# Editing a nanobody against a Bacillaceae YtzH-like protein

Target, the YtzH-like protein from Bacillaceae: MQLNYRDQLMLLKDILSEHESECCGSVAEYEQLERLIRSLMANAEVNDQLKQSLETIYTYCQNGKNSSDITDFIASHKGQLTQWLEDINALS

Starting nanobody, numbered sequentially along the chain: EVQLVESGGGLVQPGRSLTLSCAASGFTISVKLNGWYRQAPGKQRELVAAIFYKSTIYADSVKGRFTISRDNAKNSIYLQMNSLRPEDTALYYCAAFDLDLDREYWGQGTQVTVSS

Folding the sequences together gives this model.
Amino acid sequence: MQLNYRDQLMLLKDILSEHESECCGSVAEYEQLERLIRSLMANAEVNDQLKQSLETIYTYCQNGKNSSDITDFIASHKGQLTQWLEDINALS
Amino acid sequence: EVQLVESGGGLVQPGRSLTLSCAASGFTISVKLNGWYRQAPGKQRELVAAIFYKSTIYADSVKGRFTISRDNAKNSIYLQMNSLRPEDTALYYCAAFDLDLDREYWGQGTQVTVSS
């Protein structure tokens, strides 16, 4: 039995929801998000519309881990985090 | 020689608690996505709980009753199972997933039987 892409999406949603509600993060957390997104992007079962959203979220992770203040970075993206969570739910 | 070894299974009465342990060797558990799966006779193997970094997810059937945790110093993963029910009877597997290498590793399983 393998970890399927739906389980990976559940983990991604959990982490993004934590960013949306608590605005706490770290470089290590962003690196783990990037790993999860790369795995989802490589999965042929993930539809193209969802992959487009994942690309945008991947860019968010790269910018966040390189930001000077991760807490402020997350807080400034709260509206986008809400939209990304809605998109993942609609497209999965 | 990556190995995952489960322990802690057994026969317990409904409503009781049991703790499963999974010791990993040959890799560092904290950098992998780790999970507990179970398979009851005649059913498909299903995810019970997973941990990735500090995030956890649970199957709906076990939310509020089971808790996954990780001890990086012991390179081990645990599943605390409270309020056990007969439908929790299954062979429980520990798994680790390397998302960078697209590899998965499985233990041999530990039997949990919940019966009067």

All structures and outcomes here are computed rather than measured, so real binding may differ.

## 1. F97W

The F97W variant is predicted to bind about as well as the starting design, its parent sequence. In the binder's CDR3, F97 rests against target L3. The larger tryptophan keeps that contact and also reaches target M1 and Q8, while binder F52 picks up target I15. The extra contacts bring no clear advantage, and F97 stays.

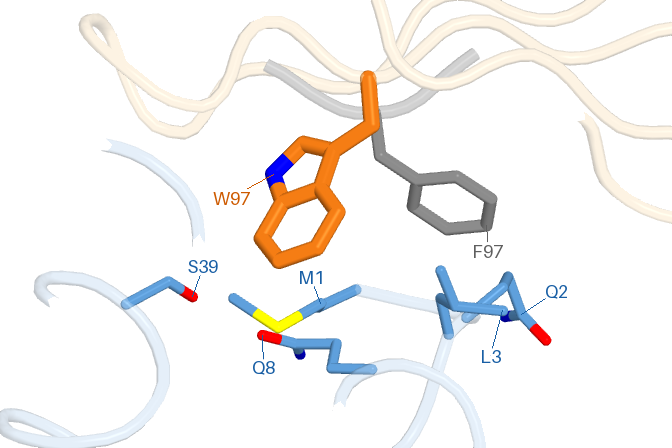
F97W near target M1, Q2, L3, Q8 and S39, with the old side chain gray, the new one orange and target residues blue. Only one of the repeated predictions is pictured each time, with dashes for its possible hydrogen bonds; the text follows the consensus of the predictions, so the two can differ.

## 2. K54Y/I57F/D100Y

Introducing K54Y/I57F/D100Y is expected to lower binding sharply. In the parent sequence, CDR2 residue K54 forms a salt bridge with target E18, binder I57 lies against target M10 and L11, and CDR3 residue D100 pairs with target R35 and R38. The variant cannot be placed reliably on the target. Lost charge pairs and added aromatic bulk are both plausible causes, but this combination cannot separate them. All three edits are dropped.

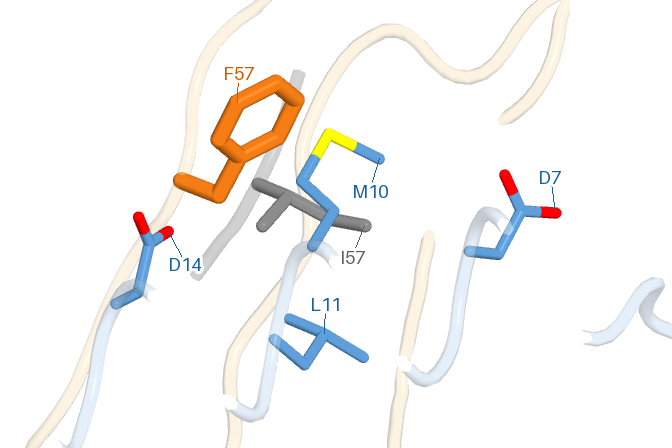
The I57F edit beside target D7, M10, L11 and D14.

## 3. T56V

The T56V variant is modelled to bind the target about as well as the parent sequence. T56 in CDR2 only grazes target D14, and valine does the same. Valine keeps threonine's branched shape with a methyl in place of the hydroxyl, which suggests that the hydroxyl contributes little. T56 is retained.

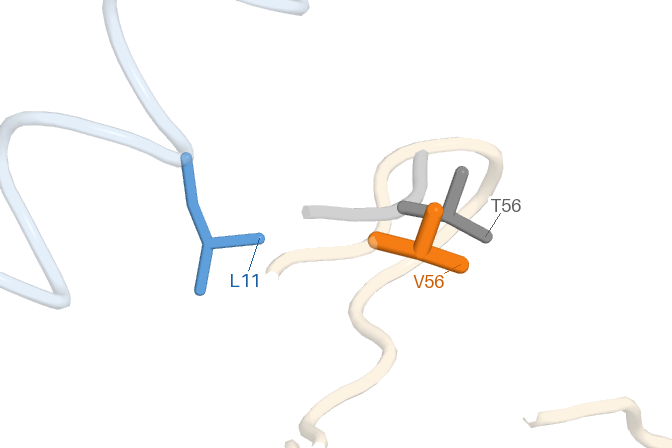
T56V shown with target L11.

## 4. F52H/Y53W/S55P

Following F52H/Y53W/S55P, the complex is predicted to be less stable. All three CDR2 positions face helical parts of the target: F52 meets target L11, Q32 and L36, Y53 meets target E29 and Q32, and S55 hydrogen-bonds to target D14. The new contacts are uncertain. Histidine adds polarity, tryptophan adds bulk, and proline removes a hydroxyl while constraining the backbone. Any could contribute, and the set is discarded.

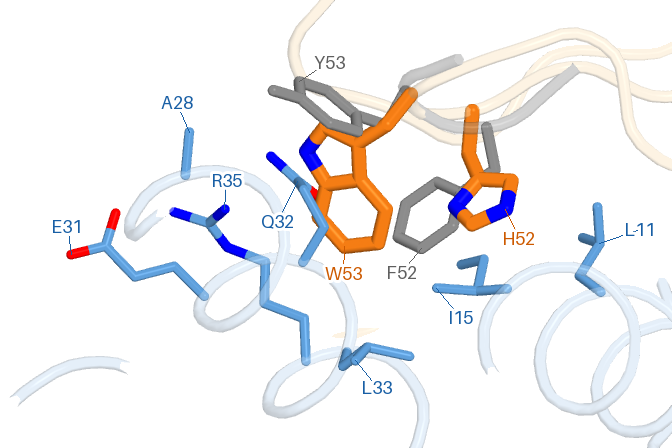
Y53W and F52H, overlaid on the parent's pose, near target L11, I15, A28, Q32 and R35.

## 5. S55I

The computed effect of S55I is unfavorable for binding. The small CDR2 serine touches target D14 and hydrogen-bonds to it, whereas the isoleucine variant has no dependable pose. A bulky hydrocarbon may fit poorly beside this acidic residue, and it cannot supply the same hydrogen bond. The parent sequence keeps S55.

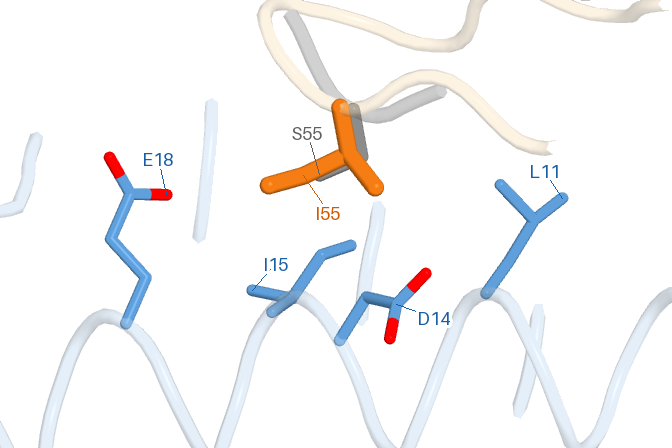
S55I beside target L11, D14, I15 and E18.

## 6. Y53W

Compared with the parent sequence, Y53W is predicted to bind better. Tryptophan preserves this CDR2 position's contacts with target E29 and Q32, extends to target A28 and adds a hydrogen bond to E29. Binder F52 also gains target I15. The broad indole ring, with its NH donor, seems to suit this partly polar helical surface. Y53W is carried forward.

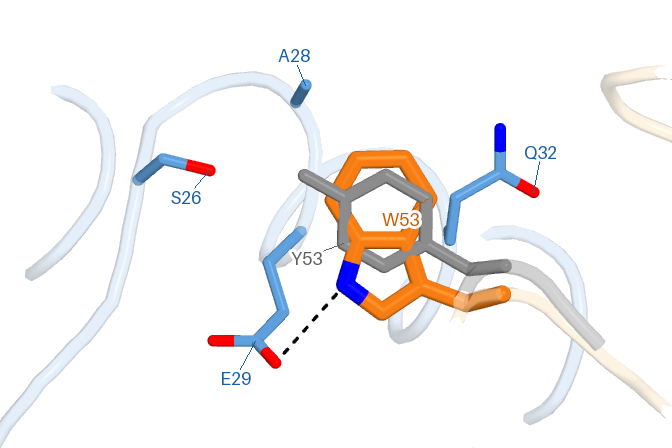
Y53W with target S26, A28, E29 and Q32.

## 7. F52E

Introducing F52E is expected to weaken binding greatly. F52 in CDR2 sits among target L11, I15, Q32 and L36, a mostly hydrophobic patch. No reliable arrangement emerges with glutamate. A likely reason is the cost of taking a charged group out of water without a compensating partner, and the edit is rejected.

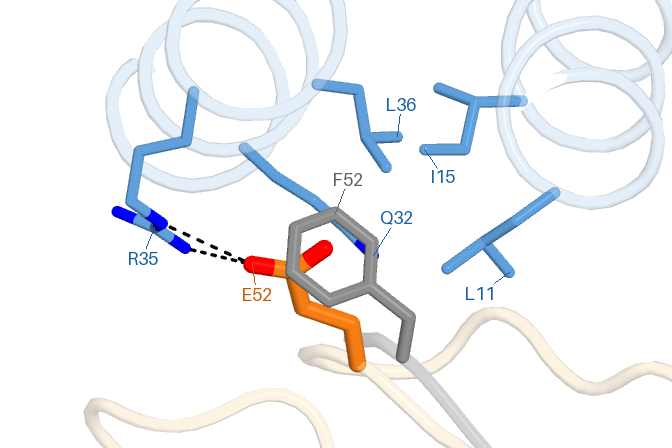
F52E among target L11, I15, Q32, R35 and L36.

## 8. I57F

The I57F variant is predicted to bind the target far worse. I57 in CDR2 fits against target D7, M10 and L11, and phenylalanine leaves the binder's placement uncertain. Both side chains are hydrophobic, so the ring's size or flat shape is the likelier problem. I57F alone could thus explain the result of variant 2, although that does not clear the other edits there. I57 stays.

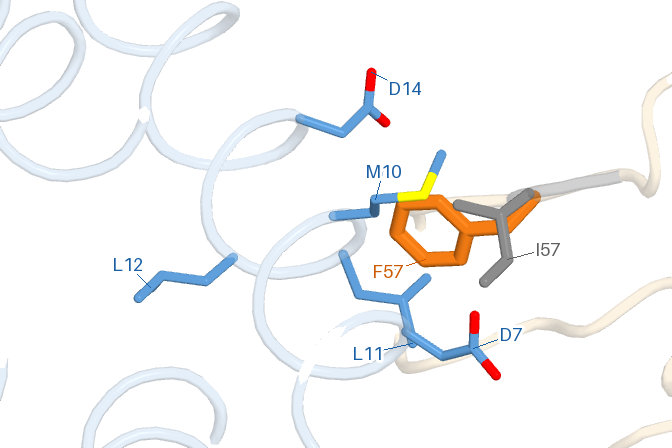
I57F, overlaid on the parent's pose, near target D7, M10, L11, L12 and D14.

## 9. I57H

Following I57H, the modelled complex is much less stable. Histidine replaces the same isoleucine against target D7, M10 and L11, and again no trustworthy pose results. A smaller, more polar ring also fares badly, suggesting that this stretch of helix prefers a branched aliphatic partner. The parent sequence is unchanged.

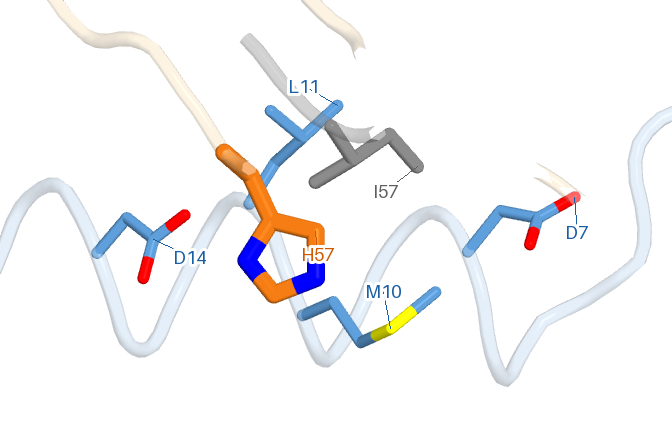
I57H beside target D7, M10, L11 and D14.

## 10. F52A

The predicted effect of F52A is favorable for binding. Phenylalanine reaches target L11, I15, Q32 and L36, while alanine keeps only L11. Elsewhere, binder L33 gains target L36, and binder Y37 and F97 gain target Q2. Binder W53 loses its hydrogen bond to target E29 and its contact with Q32, and binder D100 stops packing against target R35.

These trades do not by themselves explain the gain. Removing the ring may let the binder settle differently, without the charge that glutamate brings. F52A joins the parent sequence.

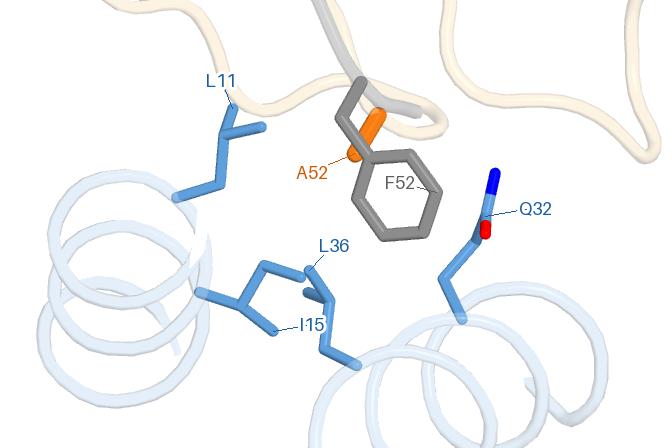
F52A facing target L11, I15, Q32 and L36.

## 11. W53Y

Set against the parent sequence, W53Y is predicted to bind worse. The restored CDR2 tyrosine still touches target A28 and E29 and adds a hydrogen bond to target S26. Binder D100 regains its packing against target R35, but binder L33 loses target L36. In this setting, the new hydrogen bond apparently does not offset the smaller ring or the altered packing. W53 is kept.

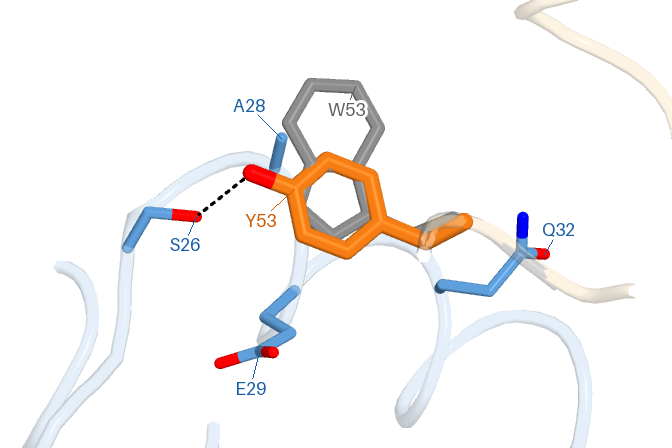
W53Y with target S26, A28, E29 and Q32.

## 12. T56Y

Introducing T56Y is expected to lower binding steeply. T56 in CDR2 now hydrogen-bonds to target D14 through its backbone. Tyrosine could in principle do so too, but the variant cannot be positioned with confidence. Given the earlier tolerance of valine, a compact, branched side chain may support the loop's shape where a large ring disrupts it. The edit is dropped.

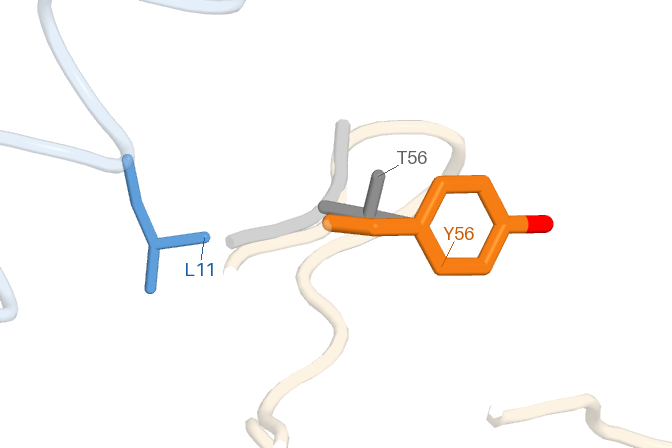
T56Y shown with target L11.

## 13. E104N

The E104N variant is modelled to bind the target much worse. E104 in CDR3 lies against target M1 and hydrogen-bonds to the backbone of target Q2. Asparagine is shorter and uncharged, and its contacts are unresolved. Losing either reach or charge could loosen the hold on the target's N-terminus, so E104 remains.

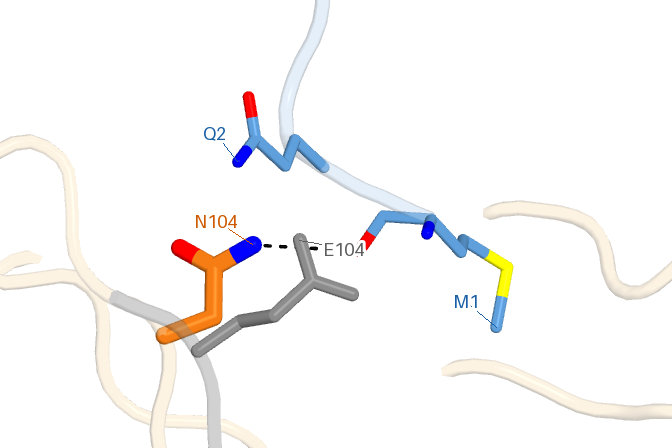
E104N beside target M1 and Q2.

## 14. L99M

Following L99M, the complex is predicted to be far less stable. L99 in CDR3 bridges target M1 and the helical residues L36 and S39. Methionine is similarly hydrophobic, yet gives no convincing pose. Its flexible, unbranched chain may fill this space less well than leucine's forked end. L99 is retained.

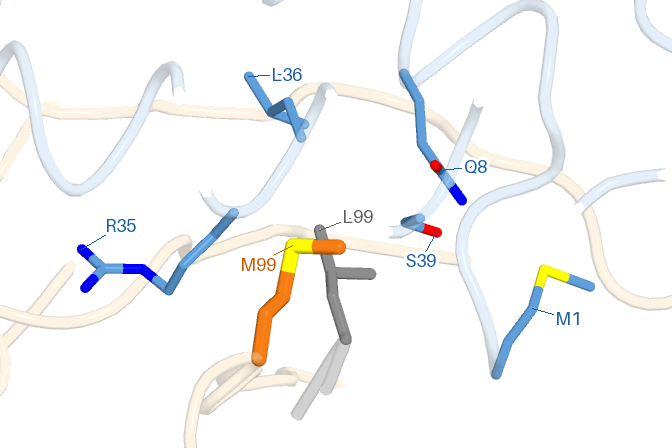
L99M among target M1, Q8, R35, L36 and S39.

## 15. L33V

The computed effect of L33V is strongly favorable for binding. L33 in CDR1 touches target L3, L11 and L36, whereas the shorter valine touches only L3. The gains appear in CDR2: binder A52 and W53 both reach target Q32, and binder S55 hydrogen-bonds to the backbone of target L11. Trimming one side chain may allow the neighboring loop to sit closer. L33V is carried forward.

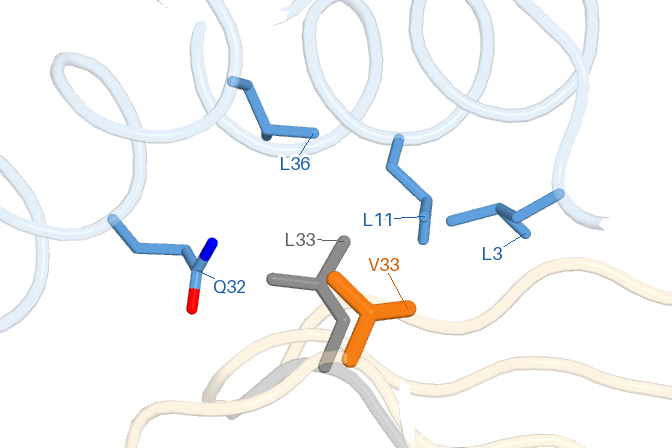
L33V near target L3, L11, Q32 and L36.

## 16. V31T/W53Y/S55A

Against the parent sequence, V31T/W53Y/S55A is predicted to bind better. In CDR1, T31 keeps valine's backbone hydrogen bond to target R35 and now also packs against that residue. In CDR2, Y53 retains target A28, E29 and Q32 and adds a hydrogen bond to target S26. Binder A55 gives up serine's hydrogen bonds to target L11 and D14 but stays against D14 and I15.

W53Y alone is unfavorable in variant 11, so either its surroundings now suit it or the other edits outweigh it. No single edit can take the credit, and all three enter the parent sequence.

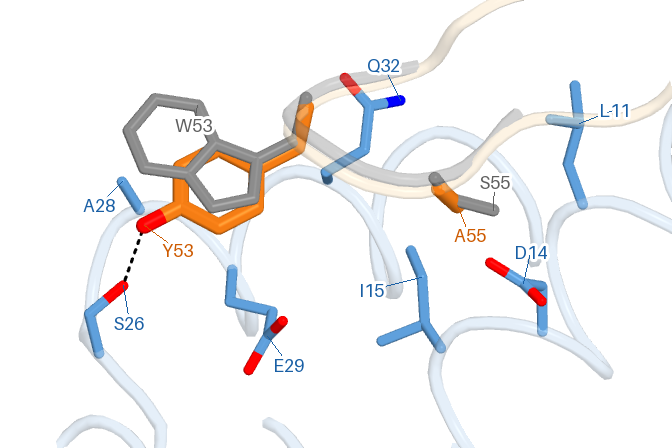
W53Y and S55A with target L11, D14, I15, S26, A28, E29 and Q32.

## 17. E104D

Introducing E104D is expected to leave binding about the same. Aspartate preserves the CDR3 contact with target M1 and the hydrogen bond to the backbone of Q2, although binder D100 no longer packs against target R35. Since aspartate is about the size of asparagine, the contrast with E104N points to charge mattering more than length. E104 stays.

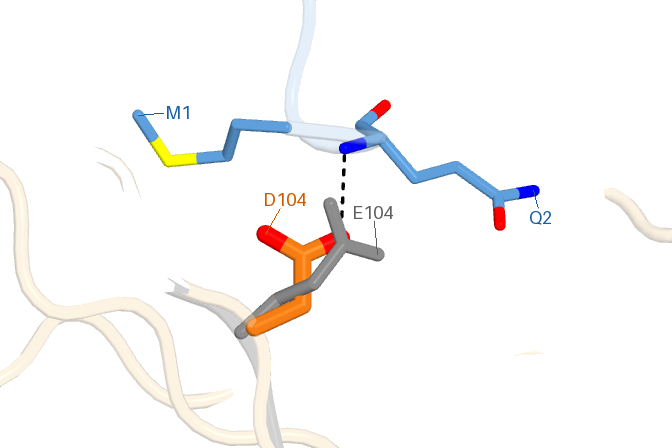
E104D beside target M1 and Q2.

## 18. V33H

The V33H variant is predicted to bind the target far worse. V33 in CDR1 rests on target L3, and with histidine the binding geometry is uncertain. A larger, polar ring probably suits this hydrophobic spot poorly, consistent with valine outperforming leucine. V33 is kept.

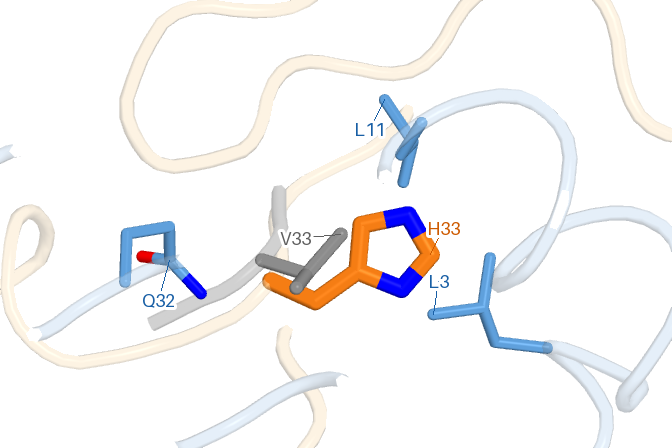
V33H, overlaid on the parent's pose, near target L3, L11 and Q32.

## 19. L99G

Following L99G, the modelled complex is much less stable. L99 in CDR3 contacts target M1, R35, L36 and S39, while glycine only brushes R35. Binder T31 and D100 also lose their packing against target R35, and binder F97 loses target M1. New contacts, from binder Y37 to target Q2 and from binder D100 to target R38 and S39, do not compensate. Glycine probably leaves a gap and loosens the loop, and the edit is rejected.

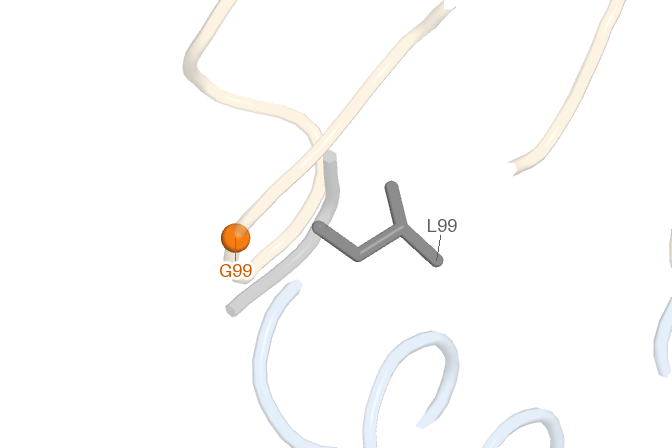
L99G, with the parent binder overlaid on the variant's pose.

## The final design and what the target favors

The best design is variant 16, which carries V31T/L33V/F52A/S55A relative to the start and is predicted to bind far better than the starting nanobody.

Final sequence: EVQLVESGGGLVQPGRSLTLSCAASGFTISTKVNGWYRQAPGKQRELVAAIAYKATIYADSVKGRFTISRDNAKNSIYLQMNSLRPEDTALYYCAAFDLDLDREYWGQGTQVTVSS

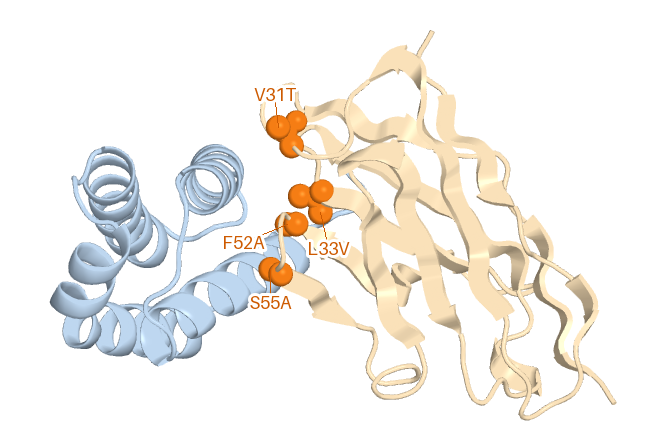
The final complex, with the target pale blue, the binder pale orange and side chains that differ from the start as orange spheres.

The predictions favor a CDR3 that holds both the target's N-terminus and the helix around target R35. Binder L99 spans the two, and neither methionine nor glycine substitutes for it. An aromatic residue at binder position 97 and an acidic one at 104 suit the N-terminus. Binder D100 pairs with target R38, although its contribution is never tested alone.

Around target L3, L11, D14 and I15, the predictions favor compact binder side chains: valine at 33, alanine at 52, alanine or serine at 55, threonine or valine at 56, and isoleucine at 57. Binder position 53 suits an aromatic ring against target A28, E29 and Q32, with the choice of tyrosine or tryptophan possibly depending on its neighbors.

The changes to avoid in the binder are rings at 33, 56 and 57, a negative charge at 52, bulk at 55 and loss of the charge at 104. On this surface, predicted binding can gain more from shortening a side chain than from extending one to make extra contacts.